# Side-chain changes in a nanobody designed against a metagenomic tail protein

The target is a tail protein from metagenomic data, and its sequence may represent a single domain. The binder is a 121-residue nanobody (VHH).

Target sequence: MANPNYEFQGLPDETERIVVTDVAQQFTTAQYMKNSSPAIAVVITCETHQIRFCLGGSTPTAGATGLGHILYVGQSLRLSSGRAIQTFSFINHTDQSAGVIQATWEFEPGV

Starting nanobody: QVQLVESGGRLVQTGGSLRLSCAASGDTSSIYELGWFRQAPGKEREFVAAIFWGSGRAYYADSVAGRFTISRDNAKNTVALQMNSLKPEDTAIYYCAADVLSDTDDFEFYWGQGTQVTVSS

A model of the two together, with the target as the first chain:
Amino acid sequence: MANPNYEFQGLPDETERIVVTDVAQQFTTAQYMKNSSPAIAVVITCETHQIRFCLGGSTPTAGATGLGHILYVGQSLRLSSGRAIQTFSFINHTDQSAGVIQATWEFEPGV
Amino acid sequence: QVQLVESGGRLVQTGGSLRLSCAASGDTSSIYELGWFRQAPGKEREFVAAIFWGSGRAYYADSVAGRFTISRDNAKNTVALQMNSLKPEDTAIYYCAADVLSDTDDFEFYWGQGTQVTVSS
């Protein structure tokens, strides 16, 4: 049975508001590296308009027949590996829709 | 494994310019991004500039945007940081850093030993 006193690892350091564009984007080292240590996870919530994303090196494309998973408004996604964070690529589902994601980075305590 | 060697750090006057270089060796085929961080005495290491290895797209910390330019030499596995309009606040040890696309789920980062930049008033 899980211990109800689990402490969250690493205080939530930053929530970053990212405007999604019509050109595929990816996270940068500046976003997931702090004090010489990489993030251990990111939590992403989609707002305003749905987006498309790919993992593993594929590039998403916009449109109803585009490539990539759809993250709907109000849905959240957690990426908890370096490979997933590095290869996460995202784009507006629909050109000119100005989708937004909120990303919160988690870092290991005491690093 | 990737090894990084920085060069070019020295003492310069306020308003001056300086060019840093970072040479990467070893398993350089797996580099995802290469760039620069800096650390001033008593402060935490902070991002300066980086370039995506594939596309060549560069990005910068707000504090150096418009003054610093990162570039890469495709043939030599090197990056350069051109630093113009230097300020005393730019005084720091500048570290080259490689963000490598790992075969595992973990991040794989490599750091150079650093090169000292001192900007006098």

The site spans two stretches of the target. One runs from Gln26 to Ala39, with loops flanking the helical residues Thr29, Ala30 and Tyr32. The other runs from Ser81 to Thr87 and is mostly helical. All three CDRs and several framework residues of the starting nanobody meet this surface.

All structures and changes in binding described here are computational predictions, not measurements. Each candidate is compared with its parent, the best design up to that point. Changes are always in the binder, and numbering is sequential along each chain instead of following an antibody scheme.

## Leu101 to Tyr

Changing CDR3 Leu101 to Tyr gives a candidate that underperforms in silico. The leucine rests against target Arg83 and Gln86. The larger ring may fit poorly in these surroundings, but no reliable pose is available to show this. The starting design remains the parent.

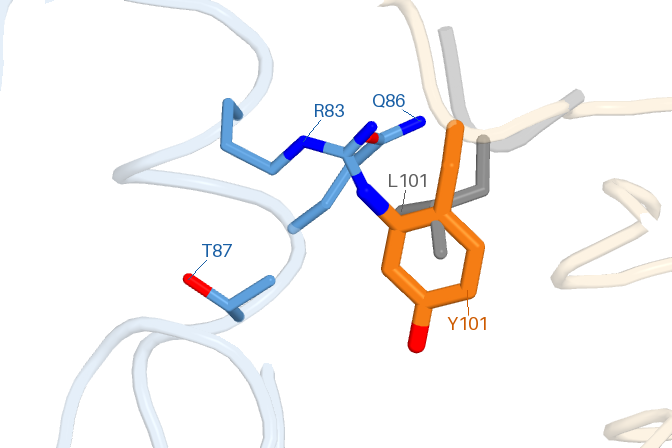
Leu101 to Tyr near target Arg83, Gln86 and Thr87, with the old side chain gray, the new one orange and target residues blue. These views use one predicted model apiece and draw its polar contacts as dashes; the discussion ignores those that don't recur across predictions.

## Asp103 to Gln and Phe109 to Val

With Asp103 changed to Gln and Phe109 to Val, both in CDR3, the candidate underperforms in silico and is dropped. Asp103 only grazes target Arg83, whereas Phe109 lies against target Thr29, Tyr32, Met33 and Pro38. Valine would cover less of that largely nonpolar patch, a plausible cost, although the candidate's placement is uncertain.

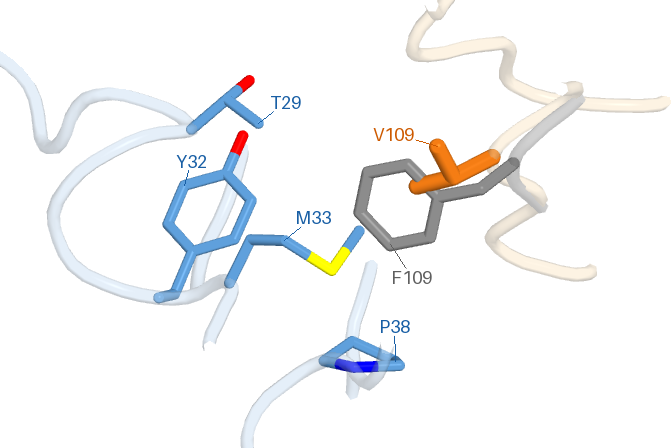
Phe109 to Val, overlaid on the parent's pose, with target Thr29, Tyr32, Met33 and Pro38.

## Glu33 to Thr and Phe107 to Asn

Pairing Glu33 to Thr in CDR1 with Phe107 to Asn in CDR3 also underperforms in silico. Glu33 hydrogen-bonds to the side chain and backbone of target Thr29, and Phe107 nestles among target Tyr32, Pro38, Gly82, Ile85 and Gln86. Threonine has less reach and asparagine lacks the hydrophobic ring, so either could be responsible. No dependable pose emerges, and the parent stays.

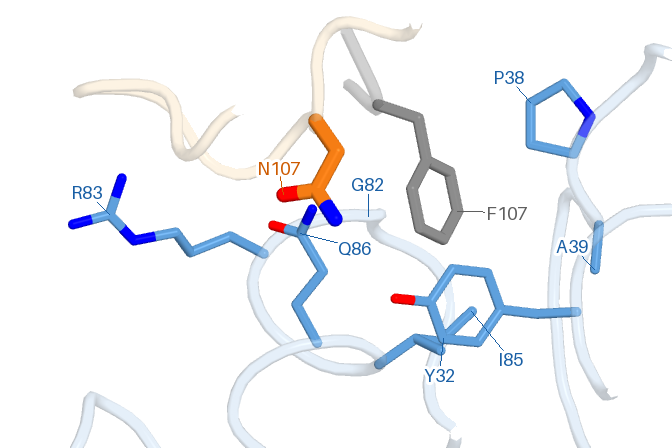
Phe107 to Asn, overlaid on the parent's pose, with target Tyr32, Pro38, Gly82, Ile85 and Gln86.

## Asp99 to Ser and Asp103 to Asn

The CDR3 changes Asp99 to Ser and Asp103 to Asn leave the candidate level with its parent in silico. Asp99 hydrogen-bonds to target Thr29, Tyr32 and Gln86, while the shorter serine merely brushes Gln86. Asn103 makes no lasting contact, and binder Glu33 loses its bonds to target Thr29. The contacts do not explain why these losses are tolerated. Neither change is kept.

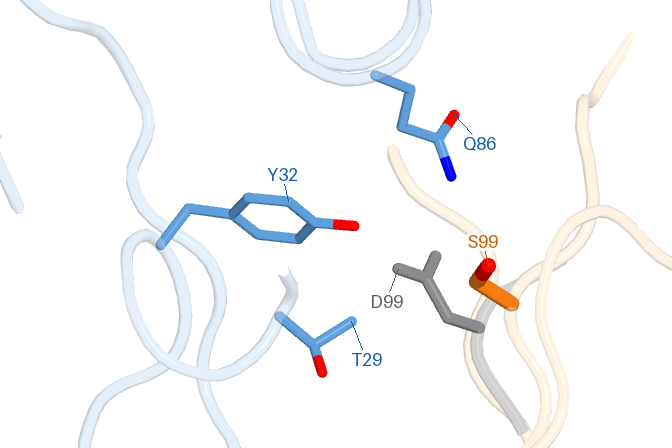
Asp99 to Ser, with target Thr29, Tyr32 and Gln86.

## Tyr32 to Asn and Asp99 to Asn

Asparagine in place of both CDR1 Tyr32 and CDR3 Asp99 outperforms the parent in silico by a wide margin. Binder Tyr32 hydrogen-bonds to target Gln26 and the Gln86 backbone, whereas Asn32 makes only glancing contacts. Asn99 retains the bonds to target Thr29, Tyr32 and Gln86 without carrying a charge. Removing bulk or a partly buried charge might help, but the contacts show no evident gain and neither change can be credited alone. This candidate becomes the parent.

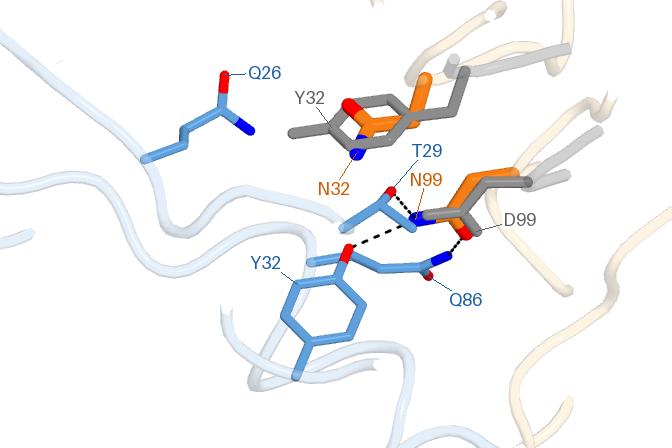
Tyr32 to Asn and Asp99 to Asn, with target Gln26, Thr29, Tyr32 and Gln86.

## Asp103 to Ala

Asp103 to Ala makes no appreciable difference in silico and is not adopted. The faint contact with target Arg83 disappears, and binder Asp105 gains a backbone-to-backbone hydrogen bond with that arginine. The side chain at 103 appears to contribute little.

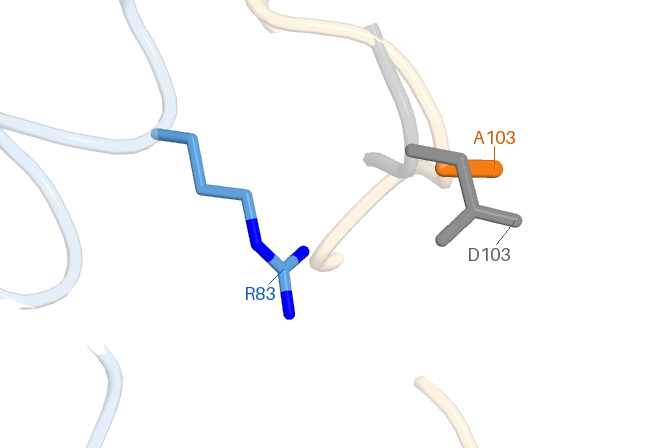
Asp103 to Ala, with target Arg83.

## Leu101 to Ala

Shortening Leu101 to Ala yields a candidate that underperforms in silico. Leucine leans on target Gln86, which alanine scarcely reaches. Binder Asp105 again gains a backbone bond to target Arg83, apparently too little to offset the lost packing. Leu101 stays.

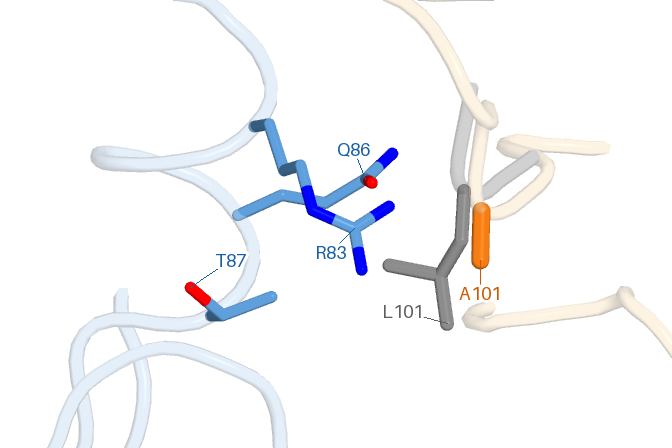
Leu101 to Ala, with target Arg83, Gln86 and Thr87.

## Glu33 to Leu and Tyr59 to Phe

The candidate carrying Glu33 to Leu and, in CDR2, Tyr59 to Phe underperforms severely in silico and is discarded. In the parent, Glu33 hydrogen-bonds to target Thr29 and Tyr32, and Tyr59 bonds to the Thr29 backbone. Neither new side chain can form such bonds. The pose is unresolved, but the result suggests that this end of the helix needs polar partners.

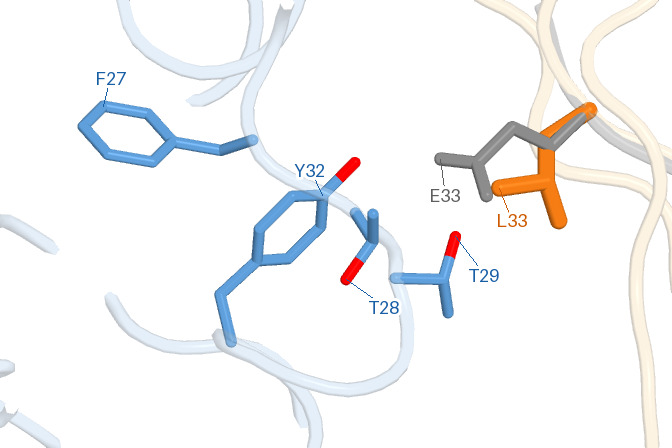
Glu33 to Leu, overlaid on the parent's pose, with target Phe27, Thr28, Thr29 and Tyr32.

## Tyr59 to Ile and Asn99 to Asp

Together, Tyr59 to Ile and Asn99 to Asp underperform in silico. Isoleucine preserves the packing against target Thr28 but loses the hydrogen bond to the Thr29 backbone. Asp99 still bonds to target Tyr32 and Gln86, yet only rests against Thr29. That threonine thus loses two bonding partners, which may explain the decline. The parent is retained.

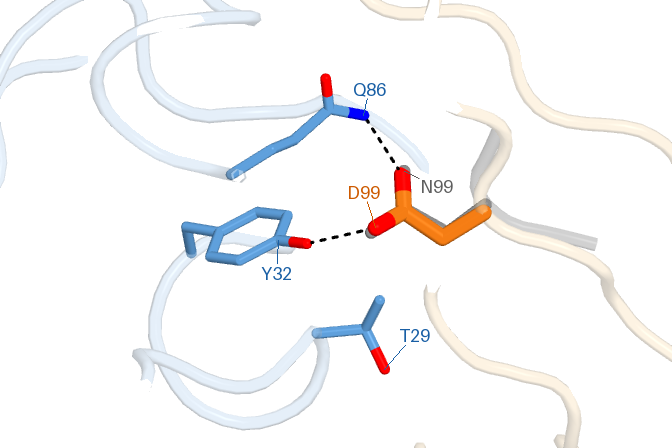
Asn99 to Asp, with target Thr29, Tyr32 and Gln86.

## Tyr59 to Trp and Phe109 to Arg

Combining Tyr59 to Trp with Phe109 to Arg produces a candidate that underperforms heavily in silico and is set aside. Tryptophan lacks the hydroxyl that suits the target Thr29 backbone, and arginine would bring a charge where Phe109 covers nonpolar target Met33 and Pro38. Both explanations are tentative, as no convincing pose is found.

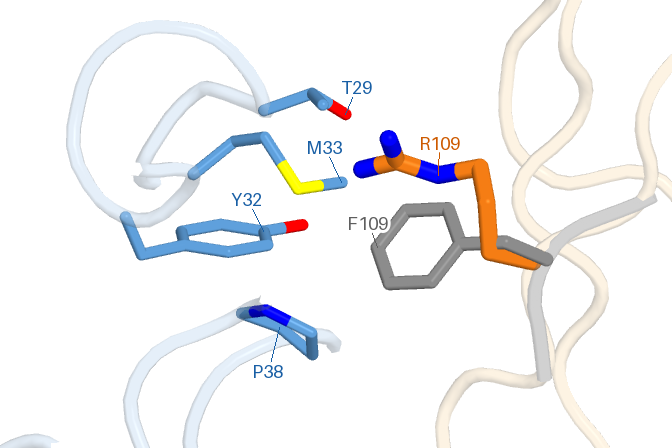
Phe109 to Arg, overlaid on the parent's pose, with target Thr29, Tyr32, Met33 and Pro38.

## Asn99 to Leu and Leu101 to Asp

With Asn99 changed to Leu and Leu101 to Asp, the candidate greatly underperforms in silico. Leucine cannot replace the hydrogen bonds from Asn99 to target Thr29, Tyr32 and Gln86, and aspartate offers less surface to Gln86 than Leu101 does. Polarity is probably mismatched at one or both positions, though there is no trustworthy pose to inspect. The parent stands.

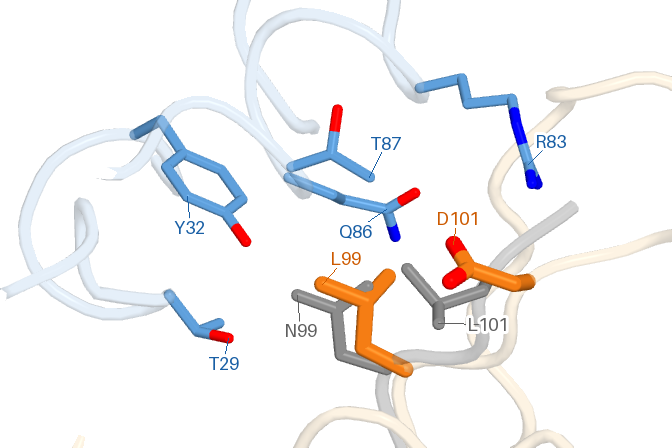
Asn99 to Leu and Leu101 to Asp, overlaid on the parent's pose, with target Thr29, Tyr32, Arg83, Gln86 and Thr87.

## Asn32 to Lys

The single change Asn32 to Lys outperforms the parent in silico. Where asparagine hardly meets the target, lysine lies along target Gln86 and hydrogen-bonds to the Phe27 backbone. Its long, flexible chain and terminal amine seem well suited to bridging the site's two stretches. Binder Glu44, Phe109 and Trp111 also gain packing, while binder Phe52 loses contact with target Gln26. Lys32 is carried forward.

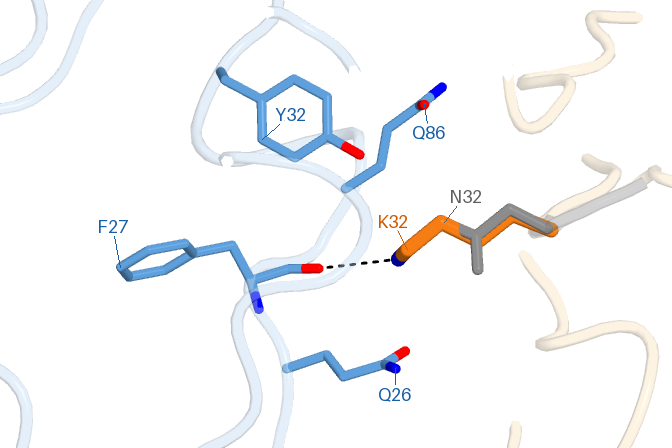
Asn32 to Lys, with target Gln26, Phe27, Tyr32 and Gln86.

## Asn99 to Asp and Leu101 to Tyr

Asn99 to Asp with Leu101 to Tyr outperforms in silico and supplies the new parent. Asp99 keeps the hydrogen bonds to target Thr29, Tyr32 and Gln86 and adds packing against the first two. Tyr101 gives up target Arg83 but lies across Gln86 and Thr87 and bonds to Gln26. Elsewhere, binder Lys32 gains a bond to target Tyr32, and binder Tyr59 one to the target Ala30 backbone.

Both changes appear in earlier candidates that underperform, so context seems to matter. Lys32 may balance the charge of Asp99, or leave Tyr101 room that binder Tyr32 does not, but neither idea is tested separately.

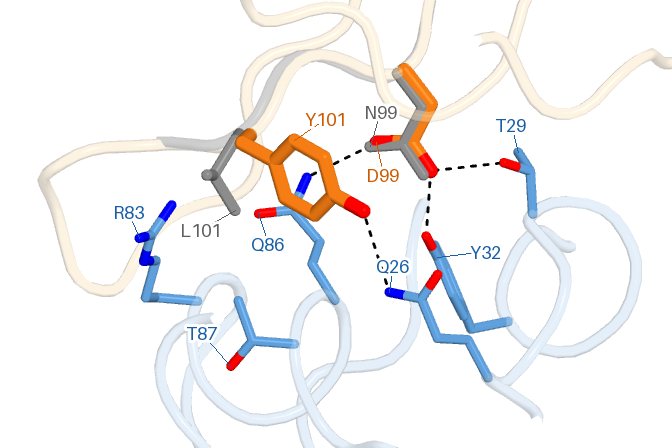
Asn99 to Asp and Leu101 to Tyr, with target Gln26, Thr29, Tyr32, Arg83, Gln86 and Thr87.

## Tyr101 to Leu and Phe107 to Leu

Leucine in place of both Tyr101 and Phe107 underperforms in silico. Leu101 returns to target Arg83 and loses Gln26 and Thr87, while Leu107 no longer reaches target Ile85. Binder Asp105 also slips away from target Ser81. The smaller side chains seem to fill the site less fully, and both rings are kept.

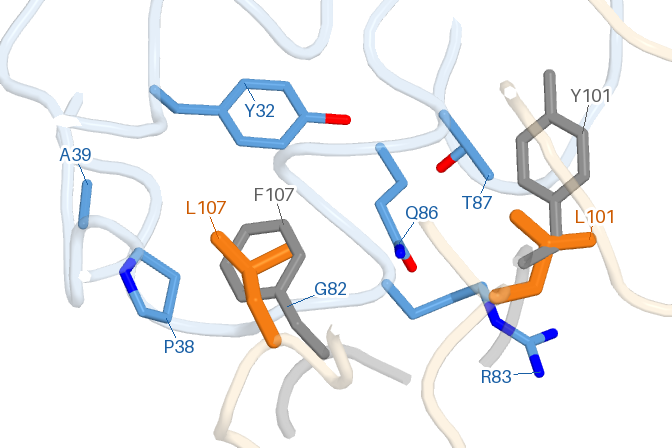
Tyr101 to Leu and Phe107 to Leu, with target Tyr32, Pro38, Gly82, Arg83, Gln86 and Thr87.

## Lys32 to Ser and Asp106 to Pro

The candidate with Lys32 to Ser and CDR3 Asp106 to Pro underperforms badly in silico, leaving the parent in place. Serine is probably too short to reproduce the lysine's bonds to target Phe27 and Tyr32. Asp106 only skims target Gly82, but proline could distort the loop beside binder Phe107. Without a credible pose, the cause remains open.

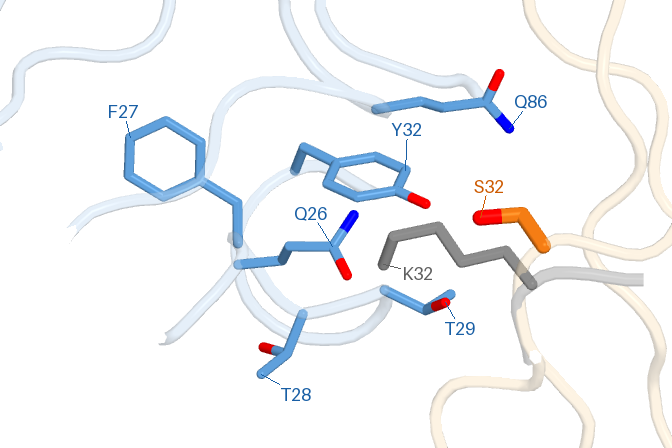
Lys32 to Ser, with target Gln26, Phe27, Thr29, Tyr32 and Gln86.

## Lys32 to Tyr and Phe107 to Leu

Lys32 to Tyr, together with Phe107 to Leu, underperforms by a large margin in silico and is not retained. The pair removes the amine that bonds to target Phe27 and Tyr32, along with the ring that reaches target Ile85. The pose is undetermined. Binder Tyr32, Asp99 and Tyr101 also occur together in the first candidate, which likewise lacks a firm pose, so the two tyrosines may crowd each other.

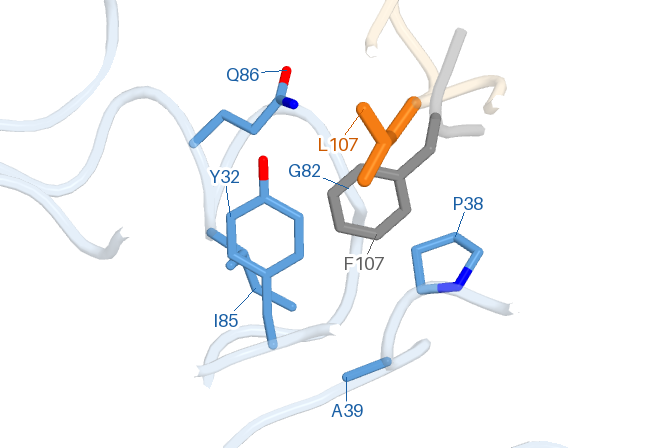
Phe107 to Leu, with target Tyr32, Pro38, Gly82, Ile85 and Gln86.

## Phe107 to Pro

On its own, Phe107 to Pro underperforms in silico. Proline keeps target Pro38 and Gly82 but loses Tyr32, Ile85 and Gln86, and binder Phe37 parts from target Met33. The compact residue probably leaves the pocket underfilled and may also constrain the loop. Phe107 is retained.

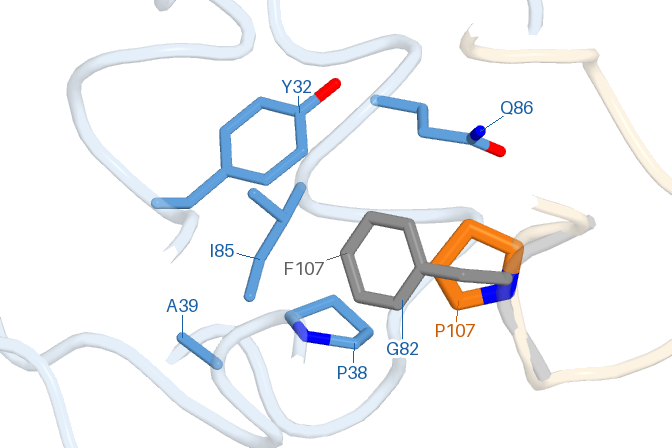
Phe107 to Pro, with target Tyr32, Pro38, Gly82, Ile85 and Gln86.

## Tyr101 to Asn and Phe107 to Tyr

Changing Tyr101 to Asn and Phe107 to Tyr gives a candidate that underperforms in silico. Asn101 loses target Gln26 and Thr87 and only grazes Gln86. Tyr107 gains a hydrogen bond to the target Ala39 backbone but leaves Ile85 and Gln86, as though its hydroxyl shifts the ring. The new bond apparently does not offset the combined losses, and the parent is unchanged.

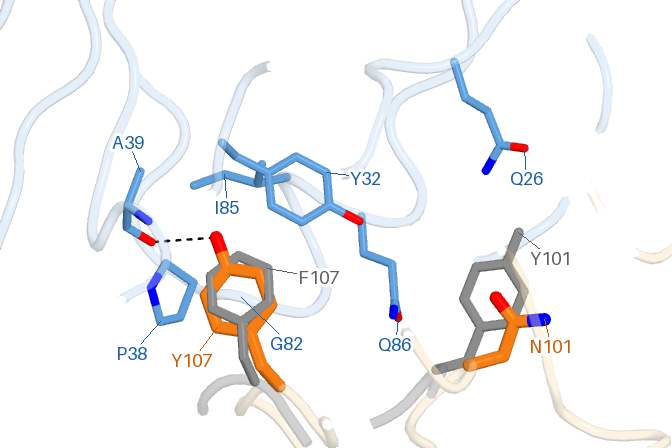
Tyr101 to Asn and Phe107 to Tyr, with target Gln26, Tyr32, Pro38, Ala39, Ile85 and Gln86.

## The resulting design and what the target favors

The best design comes from the candidate pairing Asn99 to Asp with Leu101 to Tyr. It far outperforms the starting nanobody in silico, and its interface is predicted with confidence. Because position 99 returns to aspartate, the net changes are Tyr32 to Lys and Leu101 to Tyr.

Final nanobody: QVQLVESGGRLVQTGGSLRLSCAASGDTSSIKELGWFRQAPGKEREFVAAIFWGSGRAYYADSVAGRFTISRDNAKNTVALQMNSLKPEDTAIYYCAADVYSDTDDFEFYWGQGTQVTVSS

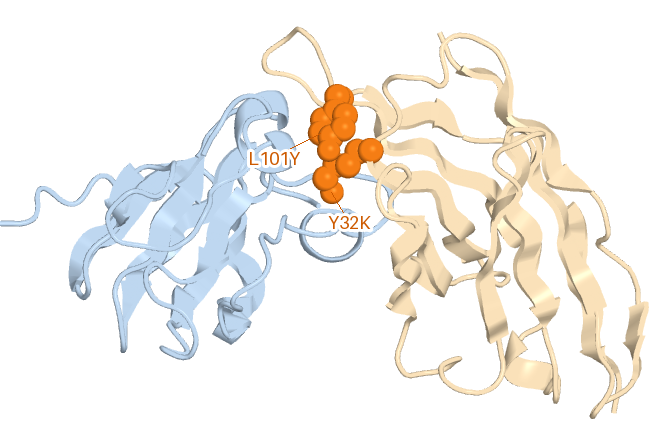
The final complex, with the target pale blue, the binder pale orange and side chains that differ from the start as orange spheres.

The predictions favor polar partners around target Thr29, Tyr32 and Gln86. In the binder, these are Glu33, Tyr59 with its hydroxyl, Asp or Asn at 99, and a long Lys32 that reaches the target Phe27 backbone. Binder position 101 needs enough bulk to cover target Gln86, with tyrosine favored in the presence of Lys32 and Asp99.

The more hydrophobic surface favors aromatic rings, with binder Phe107 between target Tyr32, Pro38 and Ile85, and binder Phe109 over target Met33. Binder position 103 appears to matter little.

The predictions argue against nonpolar residues at binder positions 33, 59 and 99, small residues at 101, and replacing either Phe107 or Phe109. They also caution against tyrosine at both 32 and 101. Most of these warnings rest on paired changes, and only Leu101 to Ala, Phe107 to Pro and Leu101 to Tyr beside binder Tyr32 are shown to underperform alone.